# A minibinder interface with an Arabidopsis exoribonuclease

The target is RISC-INTERACTING CLEARING 3'-5' EXORIBONUCLEASE 1 from Arabidopsis thaliana.

Target sequence: MASFDGQGFMMVDNSWVQTKAIDVESTTDISPYLSKILEDSVWNGNRSIVFDVYWDVKSVSTKSEWRLCSVKFSTKNFCLFLRLPNPFCDNLKDLYRFFASKFVTFVGVQIQEDLALLKENHGIVIRSSLEIGKLAAKARGTPIVEFLGTRELAHKILWYDMSRLDSIQSKWDEASSNDRLEAAAIEGWLIFNVYDQLQQ

Starting binder: SSSSSSSSAAARKEAKKLIYHGIYLILEEKVDEAVASFLKVKEETDFPELVEEAVEALEKYSEKDPKLKKLVKKLRKKLEKSQ

Backbone model:
Amino acid sequence: MASFDGQGFMMVDNSWVQTKAIDVESTTDISPYLSKILEDSVWNGNRSIVFDVYWDVKSVSTKSEWRLCSVKFSTKNFCLFLRLPNPFCDNLKDLYRFFASKFVTFVGVQIQEDLALLKENHGIVIRSSLEIGKLAAKARGTPIVEFLGTRELAHKILWYDMSRLDSIQSKWDEASSNDRLEAAAIEGWLIFNVYDQLQQ
Amino acid sequence: SSSSSSSSAAARKEAKKLIYHGIYLILEEKVDEAVASFLKVKEETDFPELVEEAVEALEKYSEKDPKLKKLVKKLRKKLEKSQ
Repeated sequence: MASFDGQGFMMVDNSWVQTKAIDVESTTDISPYLSKILEDSVWNGNRSIVFDVYWDVKSVSTKSEWRLCSVKFSTKNFCLFLRLPNPFCDNLKDLYRFFASKFVTFVGVQIQEDLALLKENHGIVIRSSLEIGKLAAKARGTPIVEFLGTRELAHKILWYDMSRLDSIQSKWDEASSNDRLEAAAIEGWLIFNVYDQLQQ
Repeated sequence: SSSSSSSSAAARKEAKKLIYHGIYLILEEKVDEAVASFLKVKEETDFPELVEEAVEALEKYSEKDPKLKKLVKKLRKKLEKSQ
């Protein structure tokens, strides 16, 4: 069983998610961490990896200047958070290759804008991706479900009570970076389980 | 992670959460609460354009659903009245 080494994390439905945050510098080798995510996705995730991306937004009106500052990958047992250097360095070629993999599908919430910006601003092309809201909308016969976020999808698909989800979200409002990392891991875990439910 | 770069990324994510919640409230037929959620984005964040994007999506997908169309029309009207 994976253990939670050095990171605070809430046990959700008797599941533990090992969470790791890495400040990527020019000398950092990210390949072993990406391999761990890939391994977990193959053994426990039906070759799927939940992802999210975080943008440095200097000007809302000038999207060509938005810079990718962080990437999150979540699988059943693991959450990897990469804080990316500015400017990008050569070791990020492994991230580009990881996203271009034909062996896994990258699953996300409200990813259409992110996919366009990844390609346009950084040349990052995700070979196989899935907008989980589209899958949920089709399963429920309710087209507008496509536009819901993690919290609302967890409610609609997993039957999580909104008051419980509000309690989880209040942890996201805490100021510490550990609380934010924990919240990011919980979000990834929730979307992984939404996807798992929709595959049944 | 209160750095200016981290703040901007986090602030956009928080604004999007308010948008997603507003859409959910429309599906629950709680138009006044949805207006409040969207107005927080418009008035309290640096990303007011997200509100128009959300309302346009709701309008597009409500075209074949008369009940939803009525709710979205009420939403649009109340948002315009508040400005």

None of these binders has been made or tested, so all structures and binding effects are predictions.

## The first helix and nearby loops

We begin with K13R, in the binder's first helix. K13 forms a salt bridge with target D52, hydrogen-bonds to the target V53 backbone and rests against target Y54. Think of K13R as a predicted upgrade to binding. Arginine keeps only the Y54 contact, but binder S5 and A9 gain contact with target V57, and binder Y24 hydrogen-bonds to target H155, so the benefit may be indirect. This becomes the best design so far, the base for each mutant until another improves on it.

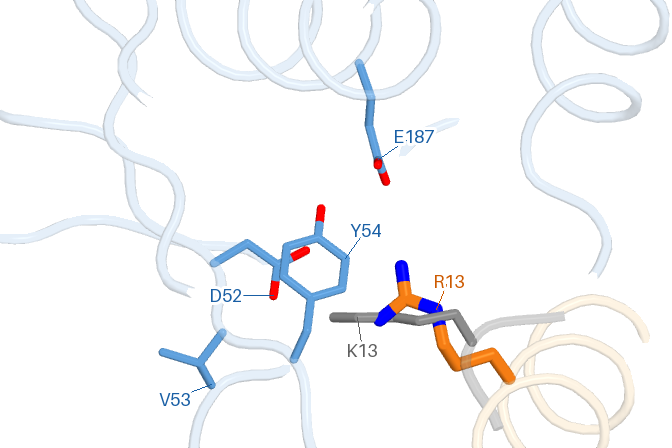
K13R near target D52, V53 and Y54, with the old side chain gray, the new one orange and target residues blue. These views use one predicted model apiece and draw its polar contacts as dashes; some don't hold up in repeat predictions, and the text doesn't count them.

In S5L/A10F/E14I, the original S5 hydrogen-bonds to target D56, A10 has no steady partner, and E14 lies near the like charge of target D173. This mutant probably binds about equally well, as modelled, and is not kept. F10 meets target W172, D173 and R180, and I14 removes the repulsion, but L5 loses the hydrogen bond. The effects may cancel.

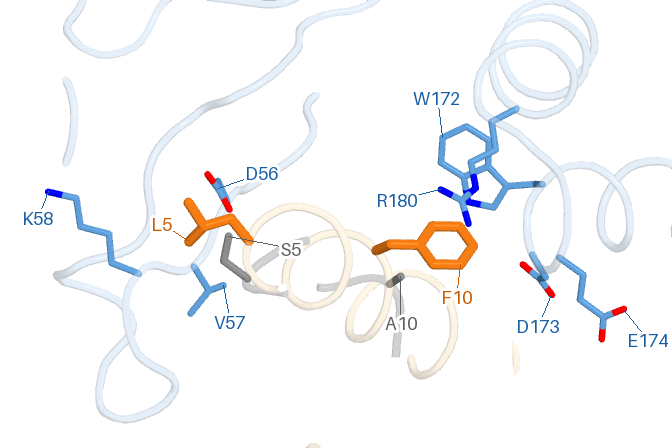
S5L and A10F with target D56, W172, D173 and R180.

R12Y replaces an arginine that lies against target W66 and pairs with target E113. Next to the best design so far, this mutant is predicted to bind worse. Tyrosine touches target V57 and W66, but the binder shifts, perhaps for want of the salt bridge.

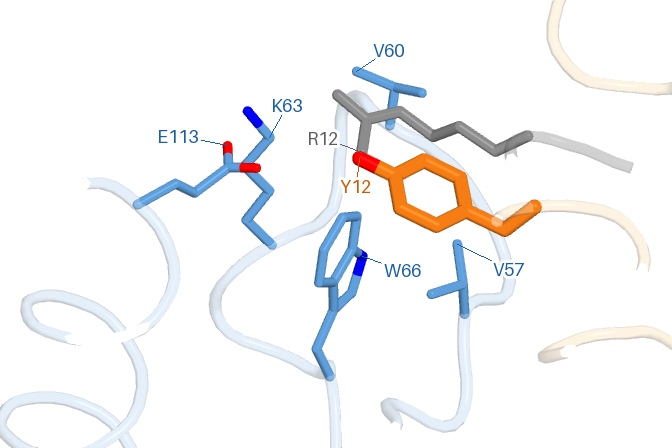
R12Y among target V57, W66 and E113.

F47T changes a loop residue that touches target V60. The change seems to hurt predicted binding badly. Threonine finds no steady partner and the binder moves, suggesting that the large ring helps seat it.

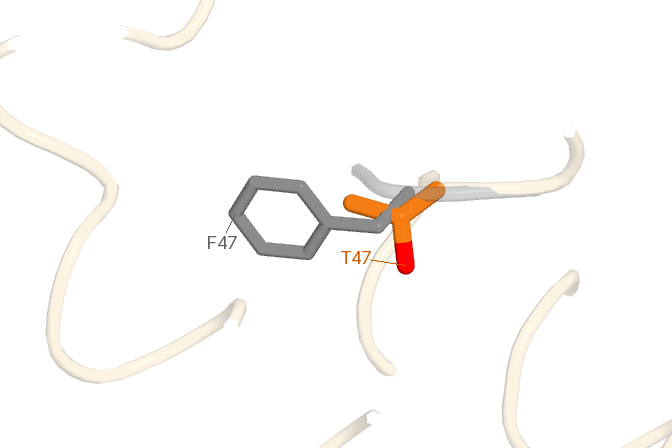
F47T, with the old binder overlaid on the new pose and no target residue near enough to draw.

S7N/R12Y/R13K alters a free loop serine and the arginines facing target E113 and Y54. Per the model, it probably leaves affinity unchanged, and it is set aside. N7 hydrogen-bonds to the backbone of target V57 and K58, Y12 bonds to target E113, and K13 regains target D52. These contacts may offset two mutations that are individually unfavorable.

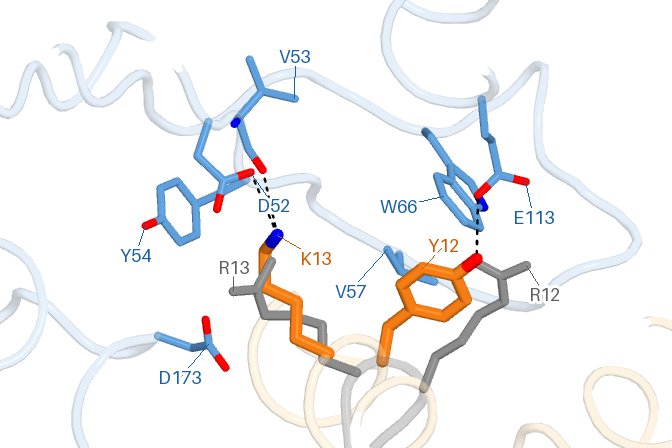
R12Y and R13K with target D52, Y54, W66 and E113.

## Around target L148 and the flanking polar residues

In R13K/Y20R/F47Y, the original R13 touches target Y54, Y20 lies across target Q110, L148 and G149, and F47 meets target V60. Think of this combination as a large downgrade to predicted binding. K13 recovers its salt bridge, R20 adds a hydrogen bond to target Q110, and Y47 still reaches V60. These contacts do not explain the loss.

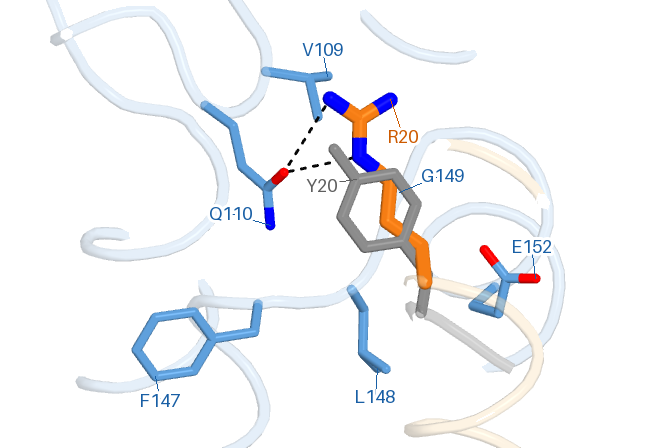
Y20R beside target Q110, L148 and G149.

Y20R/I23L changes two first-helix residues that both touch target L148. The mutant probably binds far worse, according to the prediction. The binder cannot be placed reliably, so there are no new contacts to interpret.

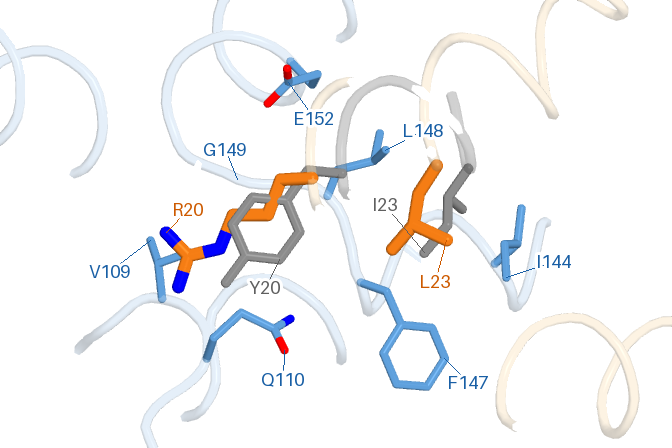
Y20R and I23L with target Q110, I144, F147 and L148.

R13K/Y20R alters the residues resting on target Y54 and L148, leaving binder F47 intact. Against the best design so far, its computed binding is far weaker. K13 again pairs with target D52, and R20 bonds to target Q110. Since R13K alone merely restores the starting design, Y20R likely adds to the loss, perhaps because a charged group suits this patch less than an aromatic ring.

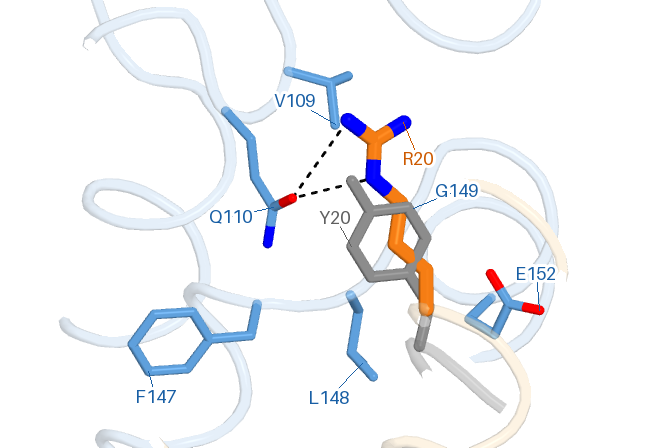
Y20R against target Q110, L148, G149 and E152.

R13K/I23L combines the same reversal beside target Y54 with a change to the isoleucine on target L148. The pair seems to hurt greatly in the model. K13 pairs with target D52 and D114, while L23 only grazes target F147 and the binder shifts. Side-chain shape at position 23 may therefore matter, since leucine is similarly hydrophobic but branches differently.

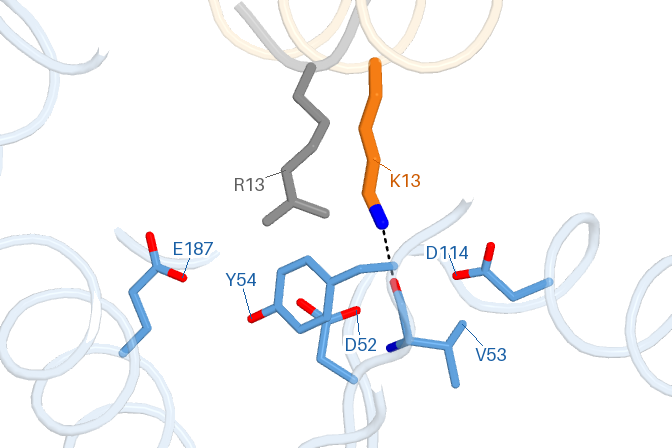
R13K with target D52, V53, Y54 and D114.

S5N/R13M/H21Q replaces residues contacting target D56, Y54 and R151, respectively. The model suggests that it probably lowers affinity. N5 keeps the hydrogen bond to D56, but M13 has no steady partner and Q21 loses histidine's hydrogen bond to R151. Either loss could contribute.

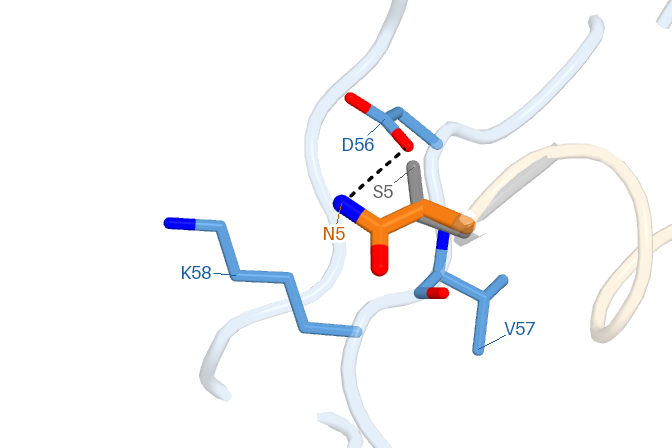
S5N beside target D56, V57 and K58.

Y20S/H21A shrinks the tyrosine on target Q110, L148 and G149 and the histidine bonded to target R151. Think of it as an expected downgrade to binding. S20 hydrogen-bonds to target E152 and the G149 backbone, while A21 only brushes E152. The new bonds apparently cannot replace what the two rings supply.

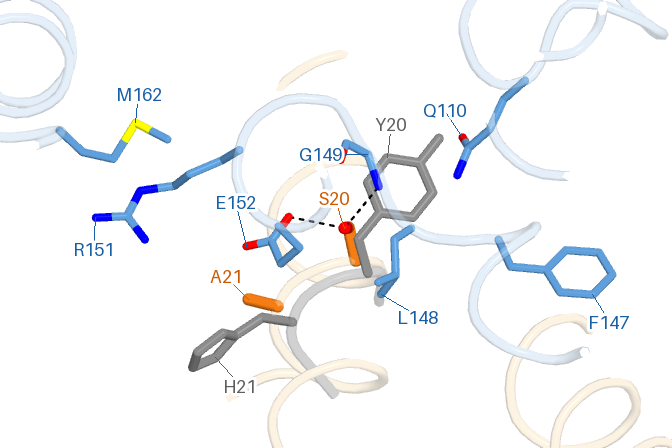
Y20S and H21A with target L148, G149, R151 and E152.

Of the residues changed in Y20R/F38L/P66E, only Y20 steadily touches the target, around L148. This mutant is predicted to bind much worse. R20 has just a hydrogen bond to target Q110, and L38 and E66 make no steady contact. Lost packing is a plausible cause, though effects on the binder's fold are possible too.

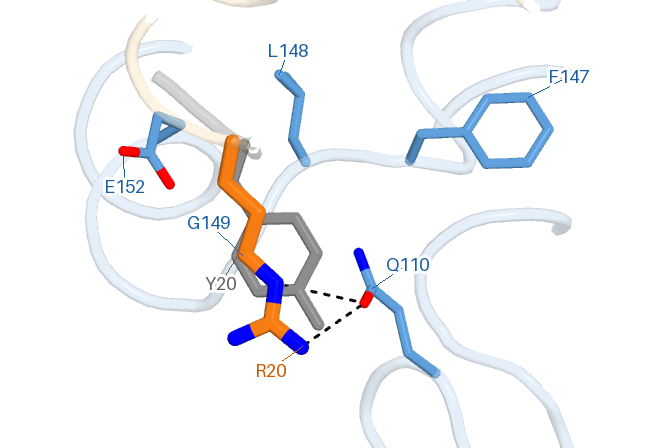
Y20R near target Q110, F147 and L148.

Y20R/H21E/K30H changes the partners of target L148 and R151, plus a free loop lysine. Compared with the best design so far, its modelled binding is far poorer. No dependable binding geometry emerges to explain this, though every mutant containing Y20R has fared badly.

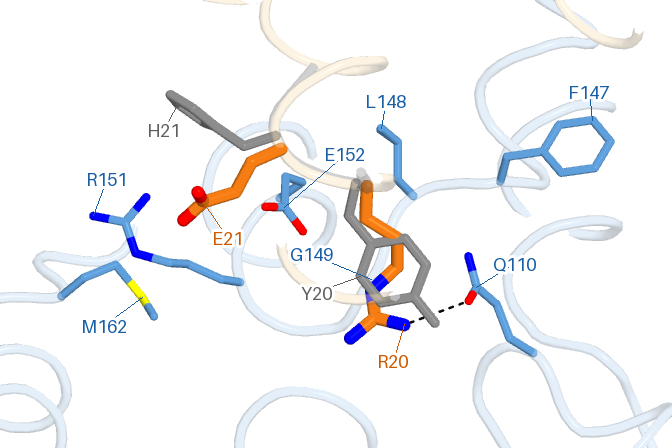
Y20R and H21E with target Q110, L148, R151 and E152.

## The N-terminal end and target Y54 to V57

S5L alone replaces the serine that bonds to target D56 and touches target V57. The change seems to do nothing to predicted binding and is dropped. Leucine lies along target D56, V57 and K58, perhaps trading a hydrogen bond for packing of similar worth.

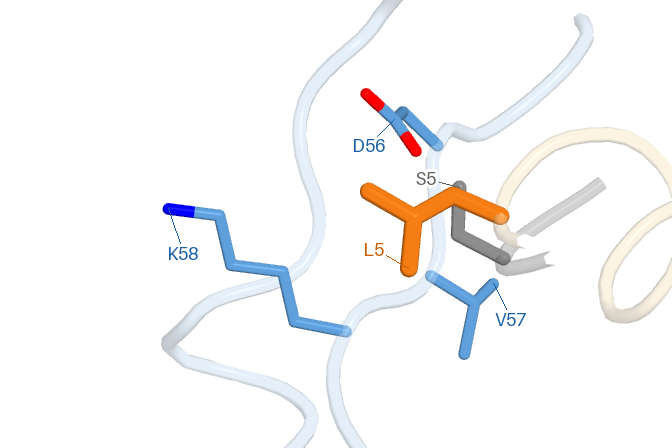
S5L alongside target D56, V57 and K58.

In A9I/K17Y, the original A9 touches target V57, while K17 touches target Q169 and pairs with target D173. Per the model, affinity probably does not change, so neither mutation is kept. I9 meets target W55 and D56, and Y17 exchanges the salt bridge for a hydrogen bond to target E187, apparently an even trade overall.

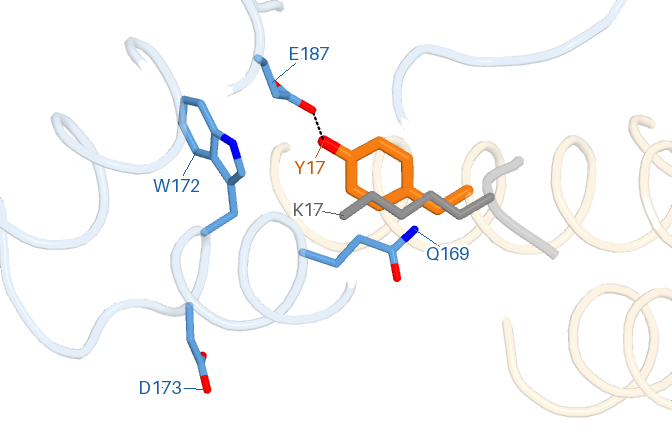
K17Y among target Q169, W172, D173 and E187.

R13W replaces the arginine resting on target Y54. Think of it as a major downgrade to computed binding. Tryptophan loses Y54 and only skims target Q169 and E187. A flexible, positive side chain probably suits this acidic neighborhood better than a bulky ring.

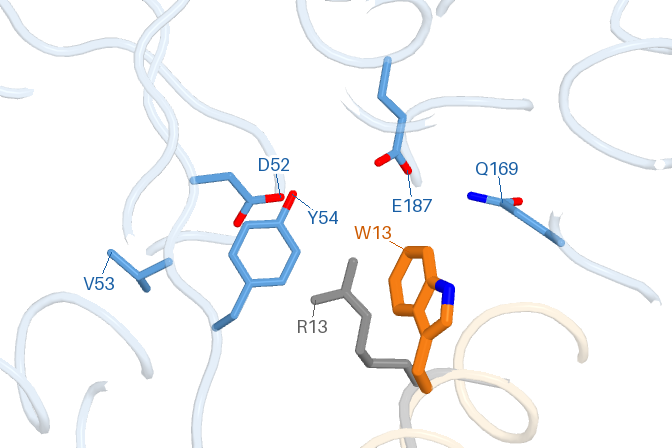
R13W with target D52, Y54, Q169 and E187.

S8G/A9P sits where the first helix begins, with S8 brushing target V57 and V60 and A9 touching V57. The mutant probably binds better, as modelled, and becomes the best design so far. G8 has no steady contact, while P9 nestles against target W55, D56, V57 and W66. Proline is well tolerated at a helix start and glycine may ease the turn into it, but their contributions are not separated.

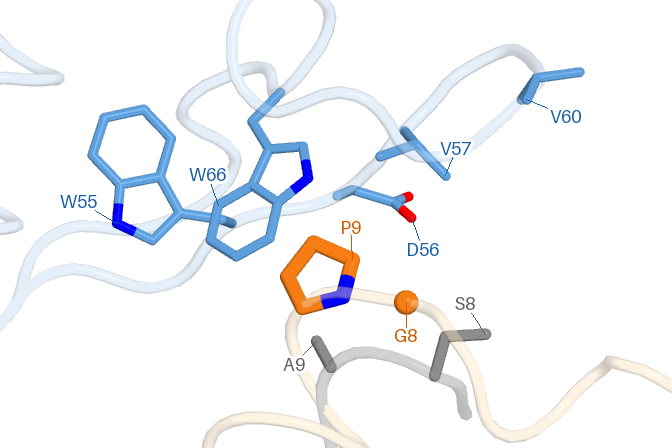
S8G and A9P with target W55, D56, V57 and W66.

## The edges of the interface

In K30Q/K42R/Y61N, neither lysine has a steady target partner, while Y61 in the third helix touches target P143, I144 and F147. Next to the best design so far, this mutant is predicted to bind slightly better, and all three mutations carry forward. Q30 and R42 stay out of contact, N61 retains P143 and F147, and binder L68 now reaches I144. This repacking may help, but no single mutation can be credited.

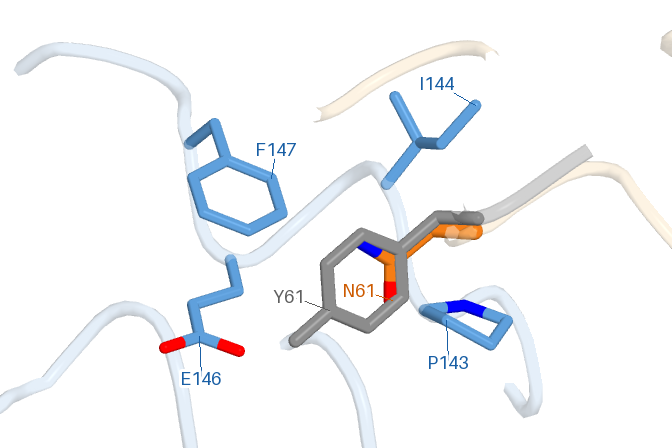
Y61N beside target P143, I144 and F147.

S4L changes an N-terminal serine with no steady target contact. It seems to make no difference to predicted binding and is not adopted. Leucine also finds no partner, and binder L68 loses its contact with target I144, suggesting that this contact matters little.

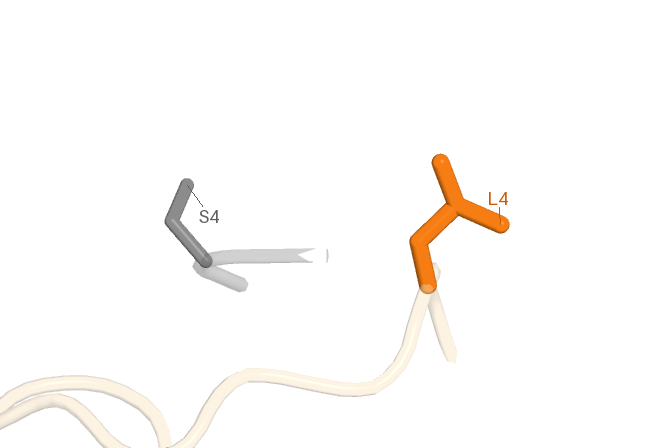
S4L, with the old binder overlaid on the new pose and no target residue within drawing range.

## The interface as a whole

The best design overall carries S8G/A9P/K13R/K30Q/K42R/Y61N. Its interface is modelled with confidence, and it is predicted to bind far better than the starting binder.

Final binder: SSSSSSSGPAARREAKKLIYHGIYLILEEQVDEAVASFLKVREETDFPELVEEAVEALEKNSEKDPKLKKLVKKLRKKLEKSQ

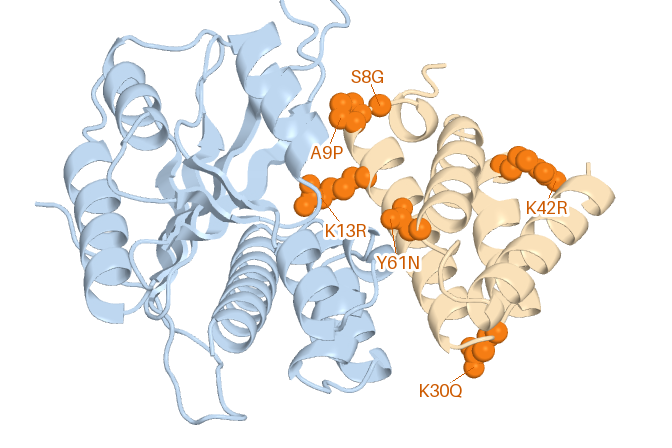
The final complex, with the target pale blue, the binder pale orange and side chains that differ from the start as orange spheres.

The predictions favor an interface carried by the binder's first helix. At its start, they favor G8 and P9 together, with proline against target W55 to V57 and W66. Positive side chains follow: binder R12 and K16 pair with target E113, and R13 rests on target Y54 and, in the final complex, pairs with target D52.

Further along, they favor keeping aromatic Y20 over target Q110, L148 and G149, H21 bonded to target R151, and branched I23 against target F147 and L148. Binder Y24, L27, A57 and L58 extend the packing and E28 pairs with target K156, though these five, like K16, are never varied.

Binder positions 4 and 5 tolerate leucine. The changes to avoid, by these predictions, are R12Y on its own, R13W, F47T, and combinations that replace Y20, H21 or I23, even when they offer new hydrogen bonds.